# A nanobody against an Fe2OG dioxygenase domain-containing protein

The target is an Fe2OG dioxygenase domain-containing protein from Tremellomycetes.

Target sequence: MLFSRPPSEGPSSLPHHIAALDTALATLLEPHLPPDIHALAFHQELGRQAILNLYTPGSGITPHIDLPRRYADGIVGASLTGGCVMTFTRGAARHDVYLPPRSVYVMSGSARWEWAHGIAYRMEDVVLDGEEERMIPRGLRLSVTLRWMKPNAGLLI

Starting nanobody, numbered sequentially along the chain: QVQLVETGGGLVQAGGSLRLSCAASGNISGIRSMGWFRQAPGKQRELVAAILSSGTAYYADSVKGRFTISRDNTKGSVYLQMNSLKPEDTAVYYCAAQLRRGVYDSELYWGRGTQVTVSS

Modelled complex:
């Protein structure tokens, strides 16, 4: 289920529970992020948008960069239930990141603009825990993505 | 490498039953998990049932209680017993397998699919 509002010259209105989550994540991450990155992720004078996604075992999403002309830098993603491996690619370079349940990430700078991200279609992920391989079954995964909408996107025809 | 071939599809009246079979060949000892997916015209492919490497079975809510997945690890075979079929179950059904590969490097292998058509 996706939540959105058209852009405006004020902060966008989000459902109460999503706005509470956004505030809670900002508080949680403040001691863990440089102040400029924290402001980029949680404190822009732009429309705020949220998208909820539900994944089942075997589902995924092909590598992509979130619409560069629509959304600003500073994307926040949260895994509420379930976990998965997210894969970041740029040309031949690849980084795999395990996103556990109840985790949050911020994409900014090169990660936002230059690296495609995706979730491979798997029923189970194999990750590296220290030097040991660990198999993690995929269950249901509910995710929230929080983004800032660029100004004047609606003026382009 | 593994190849998957589905059998058992066909035309059945609503309320009827079908049993799908999927035979694997090639590196069957490398198979980690298996499952069944389906795709109706104009819809995205969706998970129907999976048996994970732990032996745990997962079912989509739309088929829970009506469908049963089982597997024979020694043959690399997976089966889907479909009971109380509804017209909404009409789709191409695909067998899928996930192989034991390196860390972060295992995607699904797919069969060619078998048509299931449920008439009212």
């Amino acid at each position: 289920m996706l939540f959105s509002r058209p852009p405006s010259e004020g902060p966008s209105s989000l459902p109460h529970h999503i706005a509470a989550l956004d505030t809670a994540l900002a508080t949680l991450l403040e001691p863990h992020l440089p102040p400029d990155i924290h402001a980029l992720a949680f404190h822009q004078e732009l429309g705020r948008q949220a998208i909820l996604n539900l994944y089942t075992p075997g589902s995924g999403i092909t590598p992509h960069i979130d619409l560069p002309r629509r959304y600003a830098d500073g994307i926040v993603g949260a895994s509420l239930t379930g976990g998965c491996v997210m894969t970041f690619t740029r040309g031949a370079a690849r980084h795999d990141v395990y996103l556990p349940p109840r985790s949050v990430y911020v994409m900014s700078g090169s990660a936002r603009w230059e690296w495609a991200h995706g979730i491979a279609y798997r029923m189970e992920d194999v990750v590296l825990d220290g030097e040991e391989e660990r198999m993690i079954p995929r269950g249901l995964r509910l995710s929230v993505t929080l983004r800032w909408m660029k100004p004047n996107a609606g003026l382009l025809i | 490498q593994v190849q998957l071939v589905e059998t058992g599809g066909g035309l059945v009246q609503a309320g009827g039953s079908l049993r799908l079979s999927c035979a694997a060949s090639g590196n069957i000892s490398g198979i980690r998990s298996m499952g069944w997916f389906r795709q109706a015209p104009g819809k995205q492919r969706e998970l129907v049932a999976a048996i994970l490497s732990s032996g745990t079975a997962y079912y989509a809510d739309s088929v829970k209680g009506r469908f049963t997945i089982s597997r024979d690890n020694t043959k690399g075979s997976v089966y889907l017993q479909m009971n109380s079929l509804k017209p909404e179950d009409t789709a191409v059904y695909y067998c899928a397998a996930q192989l034991r590969r390196g860390v972060y490097d295992s995607e699904l292998y797919w069969g060619r699919g078998t048509q299931v058509t449920v008439s009212s």

All structures here are predictions, and every effect on binding is computed from them rather than measured.

## The CDR3 loop

The first design puts glycine in place of the binder's Asp105, which only grazes the target's Arg122. The modelled interaction gets much weaker, and no reliable pose emerges. With so little contact to lose, the likely cause is that glycine makes CDR3 too flexible.

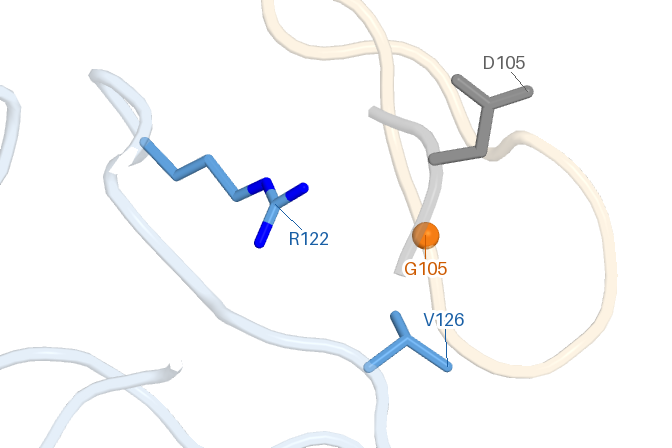
Glycine in place of Asp105, overlaid on the earlier pose near Arg122 and Val126, with the old side chain gray, the new residue orange and target residues blue. These views use one predicted model apiece and draw its polar contacts as dashes; some don't hold up in repeat predictions, and the text doesn't count them.

Returning to the starting sequence, the next design has proline in place of the same lightly engaged Asp105. This is predicted to boost binding greatly, and it becomes the working design. The pose shifts: Pro105 rests against the target's Pro63 and forms a backbone-to-backbone hydrogen bond with its Tyr121. The binder's Tyr104 gains contact with the target's Pro63, Thr87 and Ala120, while the binder's Val103 leaves target residues 126 to 128. Proline restricts the backbone and probably holds the loop in a shape that suits this surface.

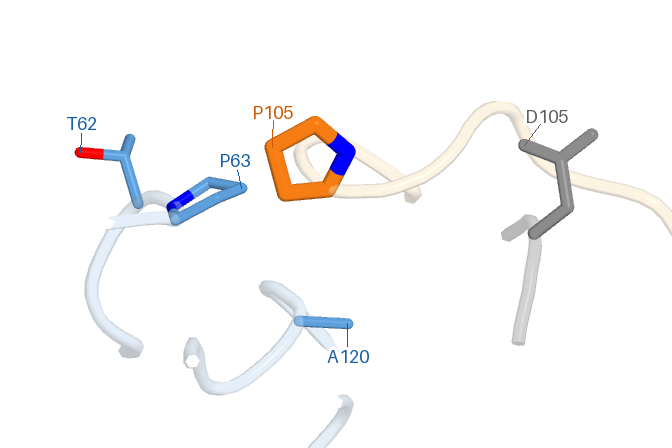
Proline in place of Asp105 near the target's Thr62, Pro63 and Ala120, with the old binder overlaid on the new pose.

Next comes lysine in place of the binder's Glu107, which packs against the target's Arg122, forms a salt bridge with it and bonds to the backbone of Tyr121. Predicted binding is sharply diminished, with no dependable pose. Reversing the charge presumably turns attraction to the arginine into repulsion.

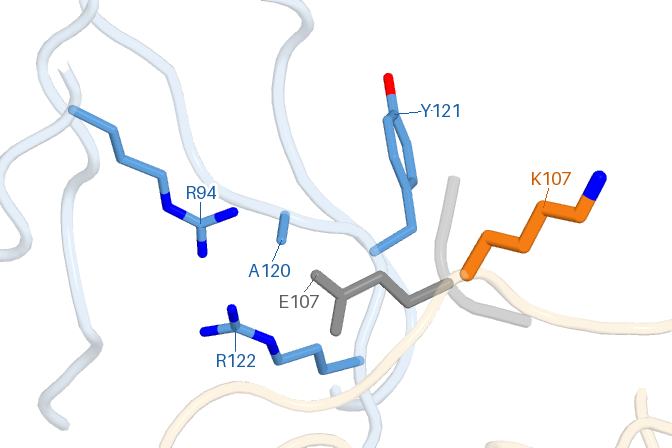
Lysine in place of Glu107, overlaid on the earlier pose beside the target's Ala120, Tyr121 and Arg122.

## CDR1 and CDR2 beside the target's Met123

In CDR1, isoleucine goes in place of Ser33, which lightly brushes the target's Met123 and Glu124. The modelled interaction becomes far weaker, and the binder cannot be placed with confidence. Light contact need not mean spare room, and a branched side chain may not fit here.

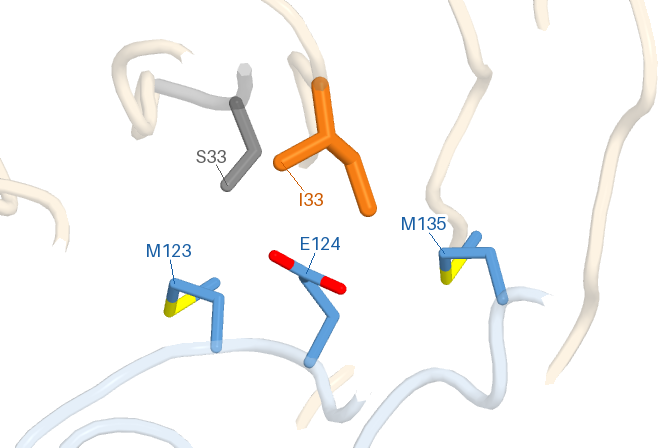
Isoleucine in place of Ser33, with the target's Met123, Glu124 and Met135.

The binder's Ala50, in CDR2, makes only glancing contact with the target's Met123. Isoleucine in place of Ala50 is predicted to diminish binding severely, leaving no trustworthy pose. A hydrophobic group suits methionine chemically, so the extra bulk is the more plausible problem.

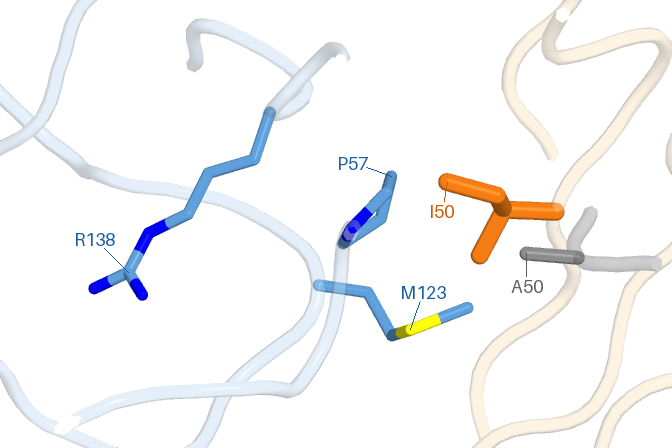
Isoleucine in place of Ala50, with the target's Pro57, Met123 and Arg138.

## The side chains of CDR3

Another design places proline in place of the binder's Leu108, which lies against the target's Gly58, Tyr121 and Met123. The modelled interaction weakens greatly and the pose becomes uncertain. Proline lacks leucine's reach and may also bend the backbone unfavorably, so its benefit at position 105 does not transfer along the loop.

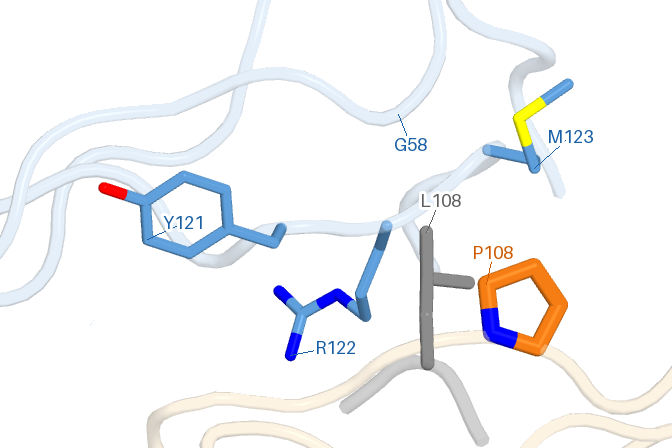
Proline in place of Leu108, with the target's Gly58, Tyr121, Arg122 and Met123.

The ring of the binder's Tyr104 covers the target's Pro63, Thr87, Arg94 and Ala120. With aspartate in place of Tyr104, predicted binding falls steeply, and no convincing complex forms. Aspartate could in principle pair with the arginine, but a short, charged group probably cannot replace such a broad packing surface.

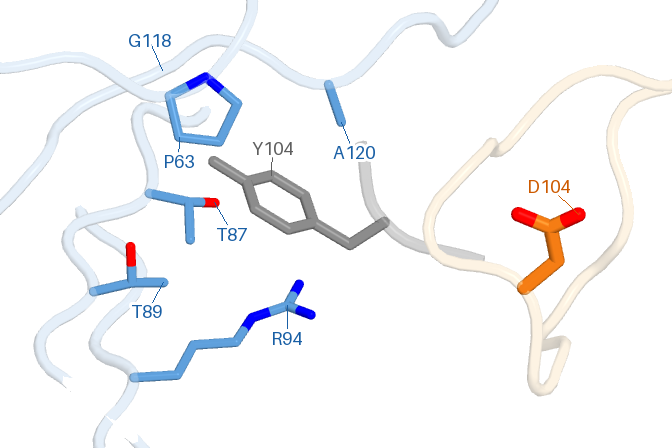
Aspartate in place of Tyr104, overlaid on the earlier pose near the target's Pro63, Thr87, Arg94 and Ala120.

Serine is then tried in place of the binder's Gln98, which touches the target's Arg122 and hydrogen-bonds to the backbone of Met123 and Glu124. The modelled interaction is much weaker, without a reliable pose. Serine can form hydrogen bonds too, but is likely too short to reach these partners.

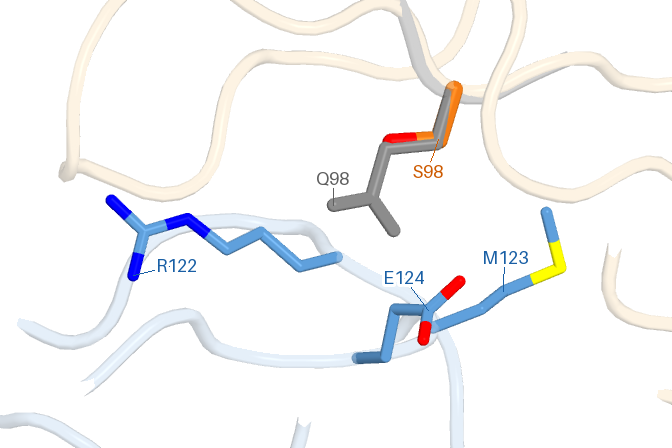
Serine in place of Gln98, overlaid on the earlier pose beside the target's Arg122, Met123 and Glu124.

## The surface around the target's Met123 and Glu124

In CDR2, phenylalanine goes in place of Leu52, which packs against the target's Met123 and Pro137. The modelled interaction gets much stronger, so this mutation joins Pro105 in the working design. The ring keeps both contacts and adds the target's Pro57 and Glu124, suggesting that a wide, flat group fills this patch better. Elsewhere, the binder's Arg32 gains a salt bridge to the target's Glu133, and its Ser33 settles against Met123 and Glu124. The framework residue Phe37 loses touch with the target's Gly58.

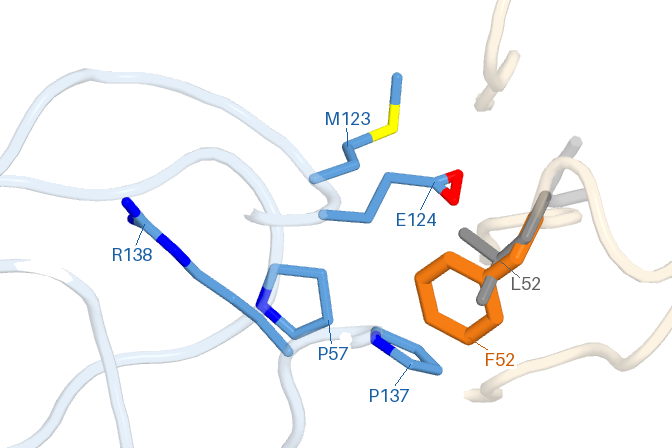
Phenylalanine in place of Leu52, with the target's Pro57, Met123, Glu124 and Pro137.

The following design has lysine in place of Phe52, the ring that now spans those four target residues. The mutation is predicted to diminish binding greatly, and it yields no dependable pose. Although the target's acidic Glu124 is close, a thin, charged chain seems a poor match for the neighboring methionine and prolines.

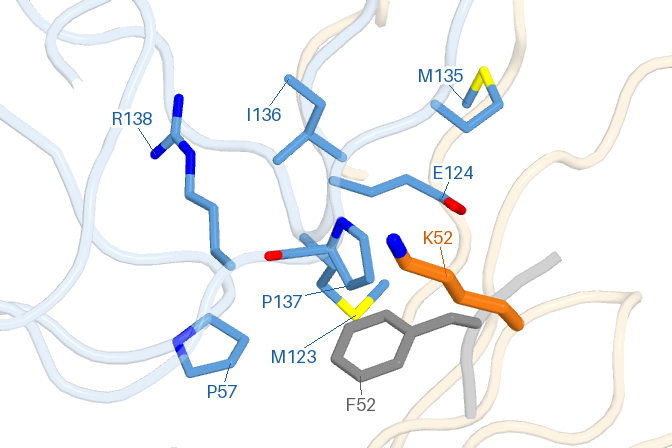
Lysine in place of Phe52, overlaid on the earlier pose near the target's Pro57, Met123, Glu124 and Pro137.

Back in CDR1, phenylalanine is put in place of Ser33, which now sits against the target's Met123 and Glu124. The modelled interaction gets far weaker, with no credible placement of the binder. Together with the isoleucine result, this points to a tight space, though loss of the serine hydroxyl may also matter.

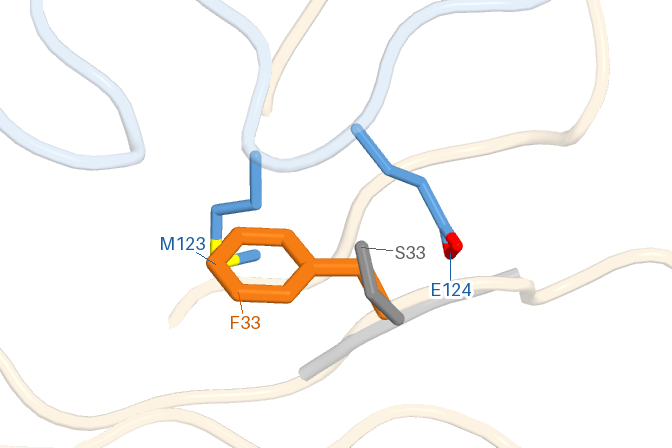
Phenylalanine in place of Ser33, overlaid on the earlier pose beside the target's Met123 and Glu124.

## CDR3 along the target's backbone

The binder's Pro105 touches the target's Pro63 and bonds to the backbone of Tyr121. Glycine in place of Pro105 sharply diminishes predicted binding and leaves the pose unresolved. Glycine could make the same backbone bond, so the missing ring, with its packing and rigidity, is the likely explanation.

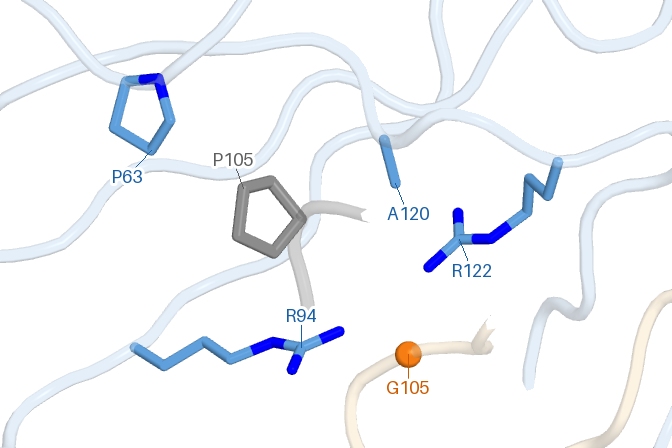
Glycine in place of Pro105, overlaid on the earlier pose near the target's Pro63, Ala120 and Arg122.

Next is threonine in place of the binder's Gln98, which packs against the target's Arg122 and Glu124 and bonds to the backbone of Met123 and Glu124. Here the modelled interaction weakens considerably. Threonine only skims Met123, and the hydrogen bonds are gone. The binder's Arg32 also loses its salt bridge, and its Tyr104 parts from the target's Arg94. Like serine, threonine appears to lack the necessary length.

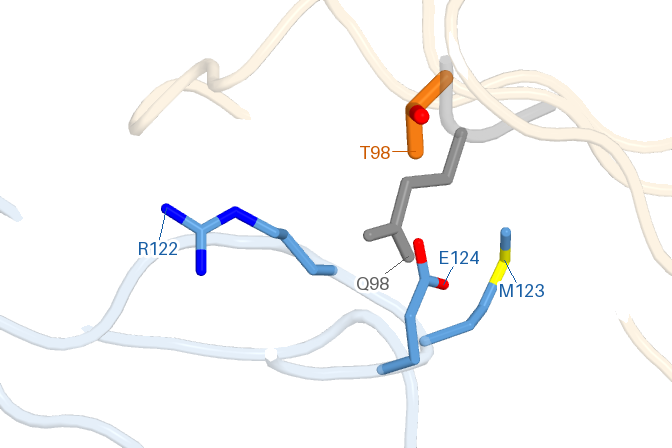
Threonine in place of Gln98, with the target's Arg122, Met123 and Glu124.

## Across the three binding loops

In CDR2, leucine goes in place of Tyr58, which lies against the target's Pro57 and Gly139. A large drop in binding is predicted. Leucine keeps Pro57 but misses Gly139, and the binder's Tyr104 again loses the target's Arg94. The longer aromatic side chain probably bridges two target loops in a way leucine cannot.

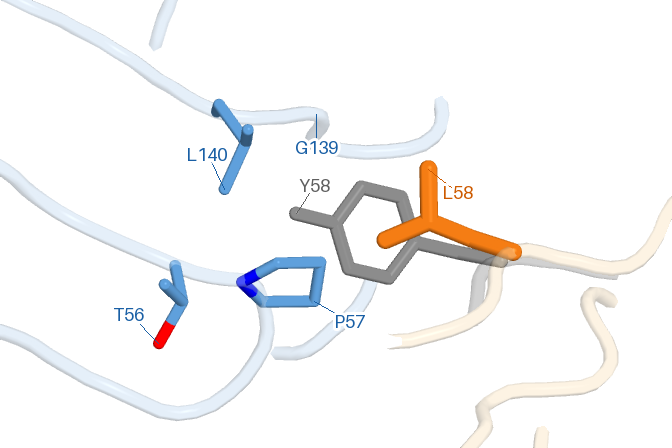
Leucine in place of Tyr58, with the target's Thr56, Pro57, Gly139 and Leu140.

Another design carries arginine in place of the binder's Phe52, which contacts the target's Pro57, Met123, Glu124 and Pro137. The modelled interaction gets much weaker. Arginine does form a salt bridge with Glu124, and it packs against the target's Met135 and bonds to its backbone. However, the ring's packing is lost, the binder's Ser53 gives up its hydrogen bonds to Glu124, and its Tyr58 leaves Gly139. The binder's Phe37 regains the target's Gly58, but the new contacts apparently cannot repay these losses.

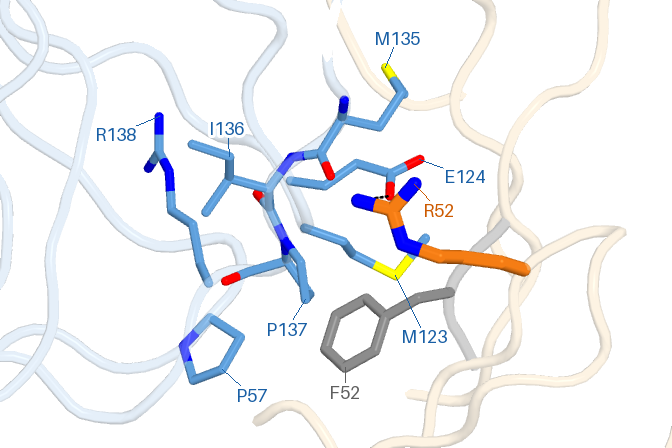
Arginine in place of Phe52, with the target's Met123, Glu124, Met135 and Pro137.

In CDR1, Arg32 packs against the target's Val126 and Met135 and forms a salt bridge with Glu133. With tryptophan in place of Arg32, predicted binding is about the same, and the working design keeps arginine. Tryptophan preserves both packing contacts without the salt bridge, while the binder's Ser33 gains a hydrogen bond to the target's Glu124. The charge pair may be dispensable, or the new bond may offset its loss.

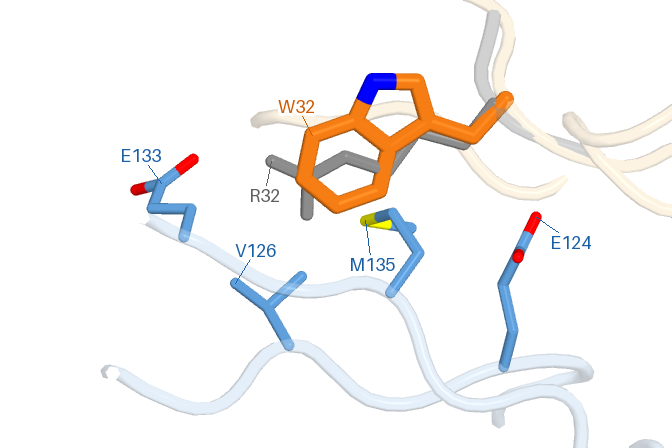
Tryptophan in place of Arg32, with the target's Val126, Glu133 and Met135.

Glutamine is then put in place of the binder's Pro105, the partner of the target's Pro63 and Tyr121. This is predicted to diminish binding substantially. Glutamine merely grazes the target's Arg122, as the original aspartate did. The binder's Val103 returns to the target's Val126 and Val127, its Tyr104 leaves Pro63 and Thr87, and the Arg32 salt bridge disappears. This drift toward the starting arrangement supports the idea that proline sets the loop's shape.

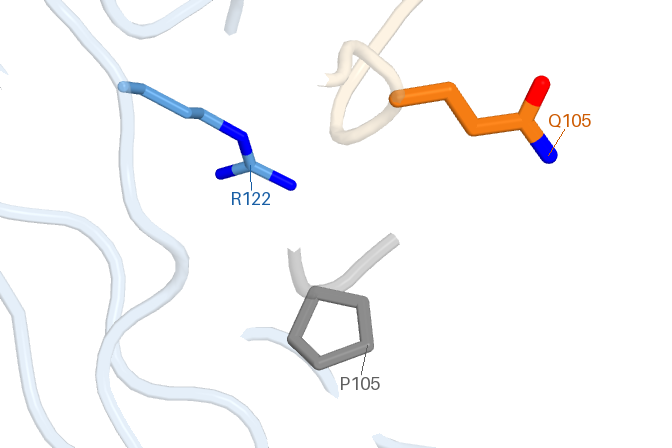
Glutamine in place of Pro105 near the target's Arg122, with the old binder overlaid on the new pose.

Tyrosine in place of the binder's Phe52 adds a hydroxyl to the ring that meets the target's Pro57, Met123, Glu124 and Pro137. The modelled interaction is essentially unchanged, so phenylalanine stays. Tyrosine retains Glu124 and Pro137 and trades the other two contacts for a hydrogen bond to the backbone of the target's Arg138, seemingly an even exchange.

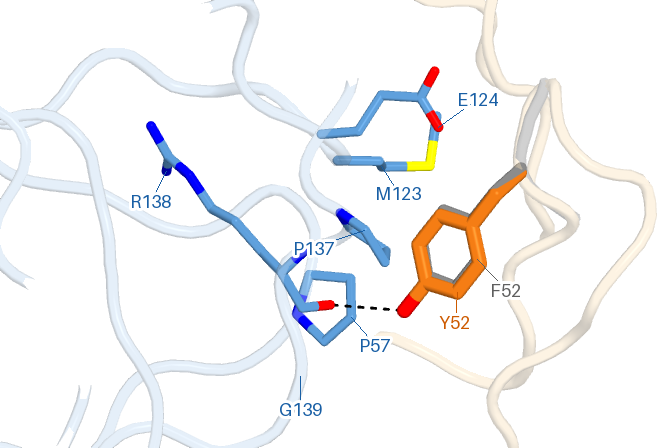
Tyrosine in place of Phe52, with the target's Glu124, Pro137 and Arg138.

## What the target wants from a binder

The best design has proline in place of Asp105 and phenylalanine in place of Leu52. Its interface is confidently modelled, and its predicted binding is far stronger than that of the starting nanobody.

Final sequence: QVQLVETGGGLVQAGGSLRLSCAASGNISGIRSMGWFRQAPGKQRELVAAIFSSGTAYYADSVKGRFTISRDNTKGSVYLQMNSLKPEDTAVYYCAAQLRRGVYPSELYWGRGTQVTVSS

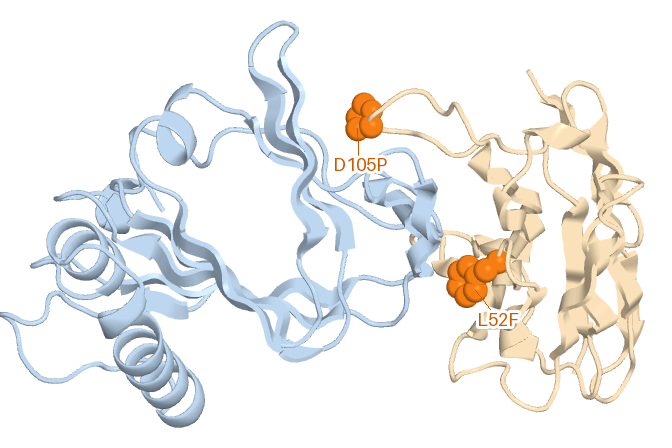
The whole final complex, with the target pale blue, the binder pale orange and the side chains that differ from the start as orange spheres.

The predictions favor a binder that grips the target from Ala120 to Glu124 and covers the prolines nearby. In CDR3, they call for proline at 105 to shape the loop, tyrosine at 104 and leucine at 108 for packing, glutamate at 107 opposite the target's Arg122, and the long, polar glutamine at 98 to reach its backbone.

In CDR2, they favor phenylalanine or tyrosine at 52 and tyrosine at 58, with Ser53, never varied here, bonding to the target's Glu124. In CDR1, position 32 accepts either arginine or tryptophan against the target's Val126 and Met135.

The models argue against bulk at binder positions 33 and 50, positive charge at 52 or 107, shorter side chains at 58, 98 or 104, proline at 108, and a more flexible residue at 105.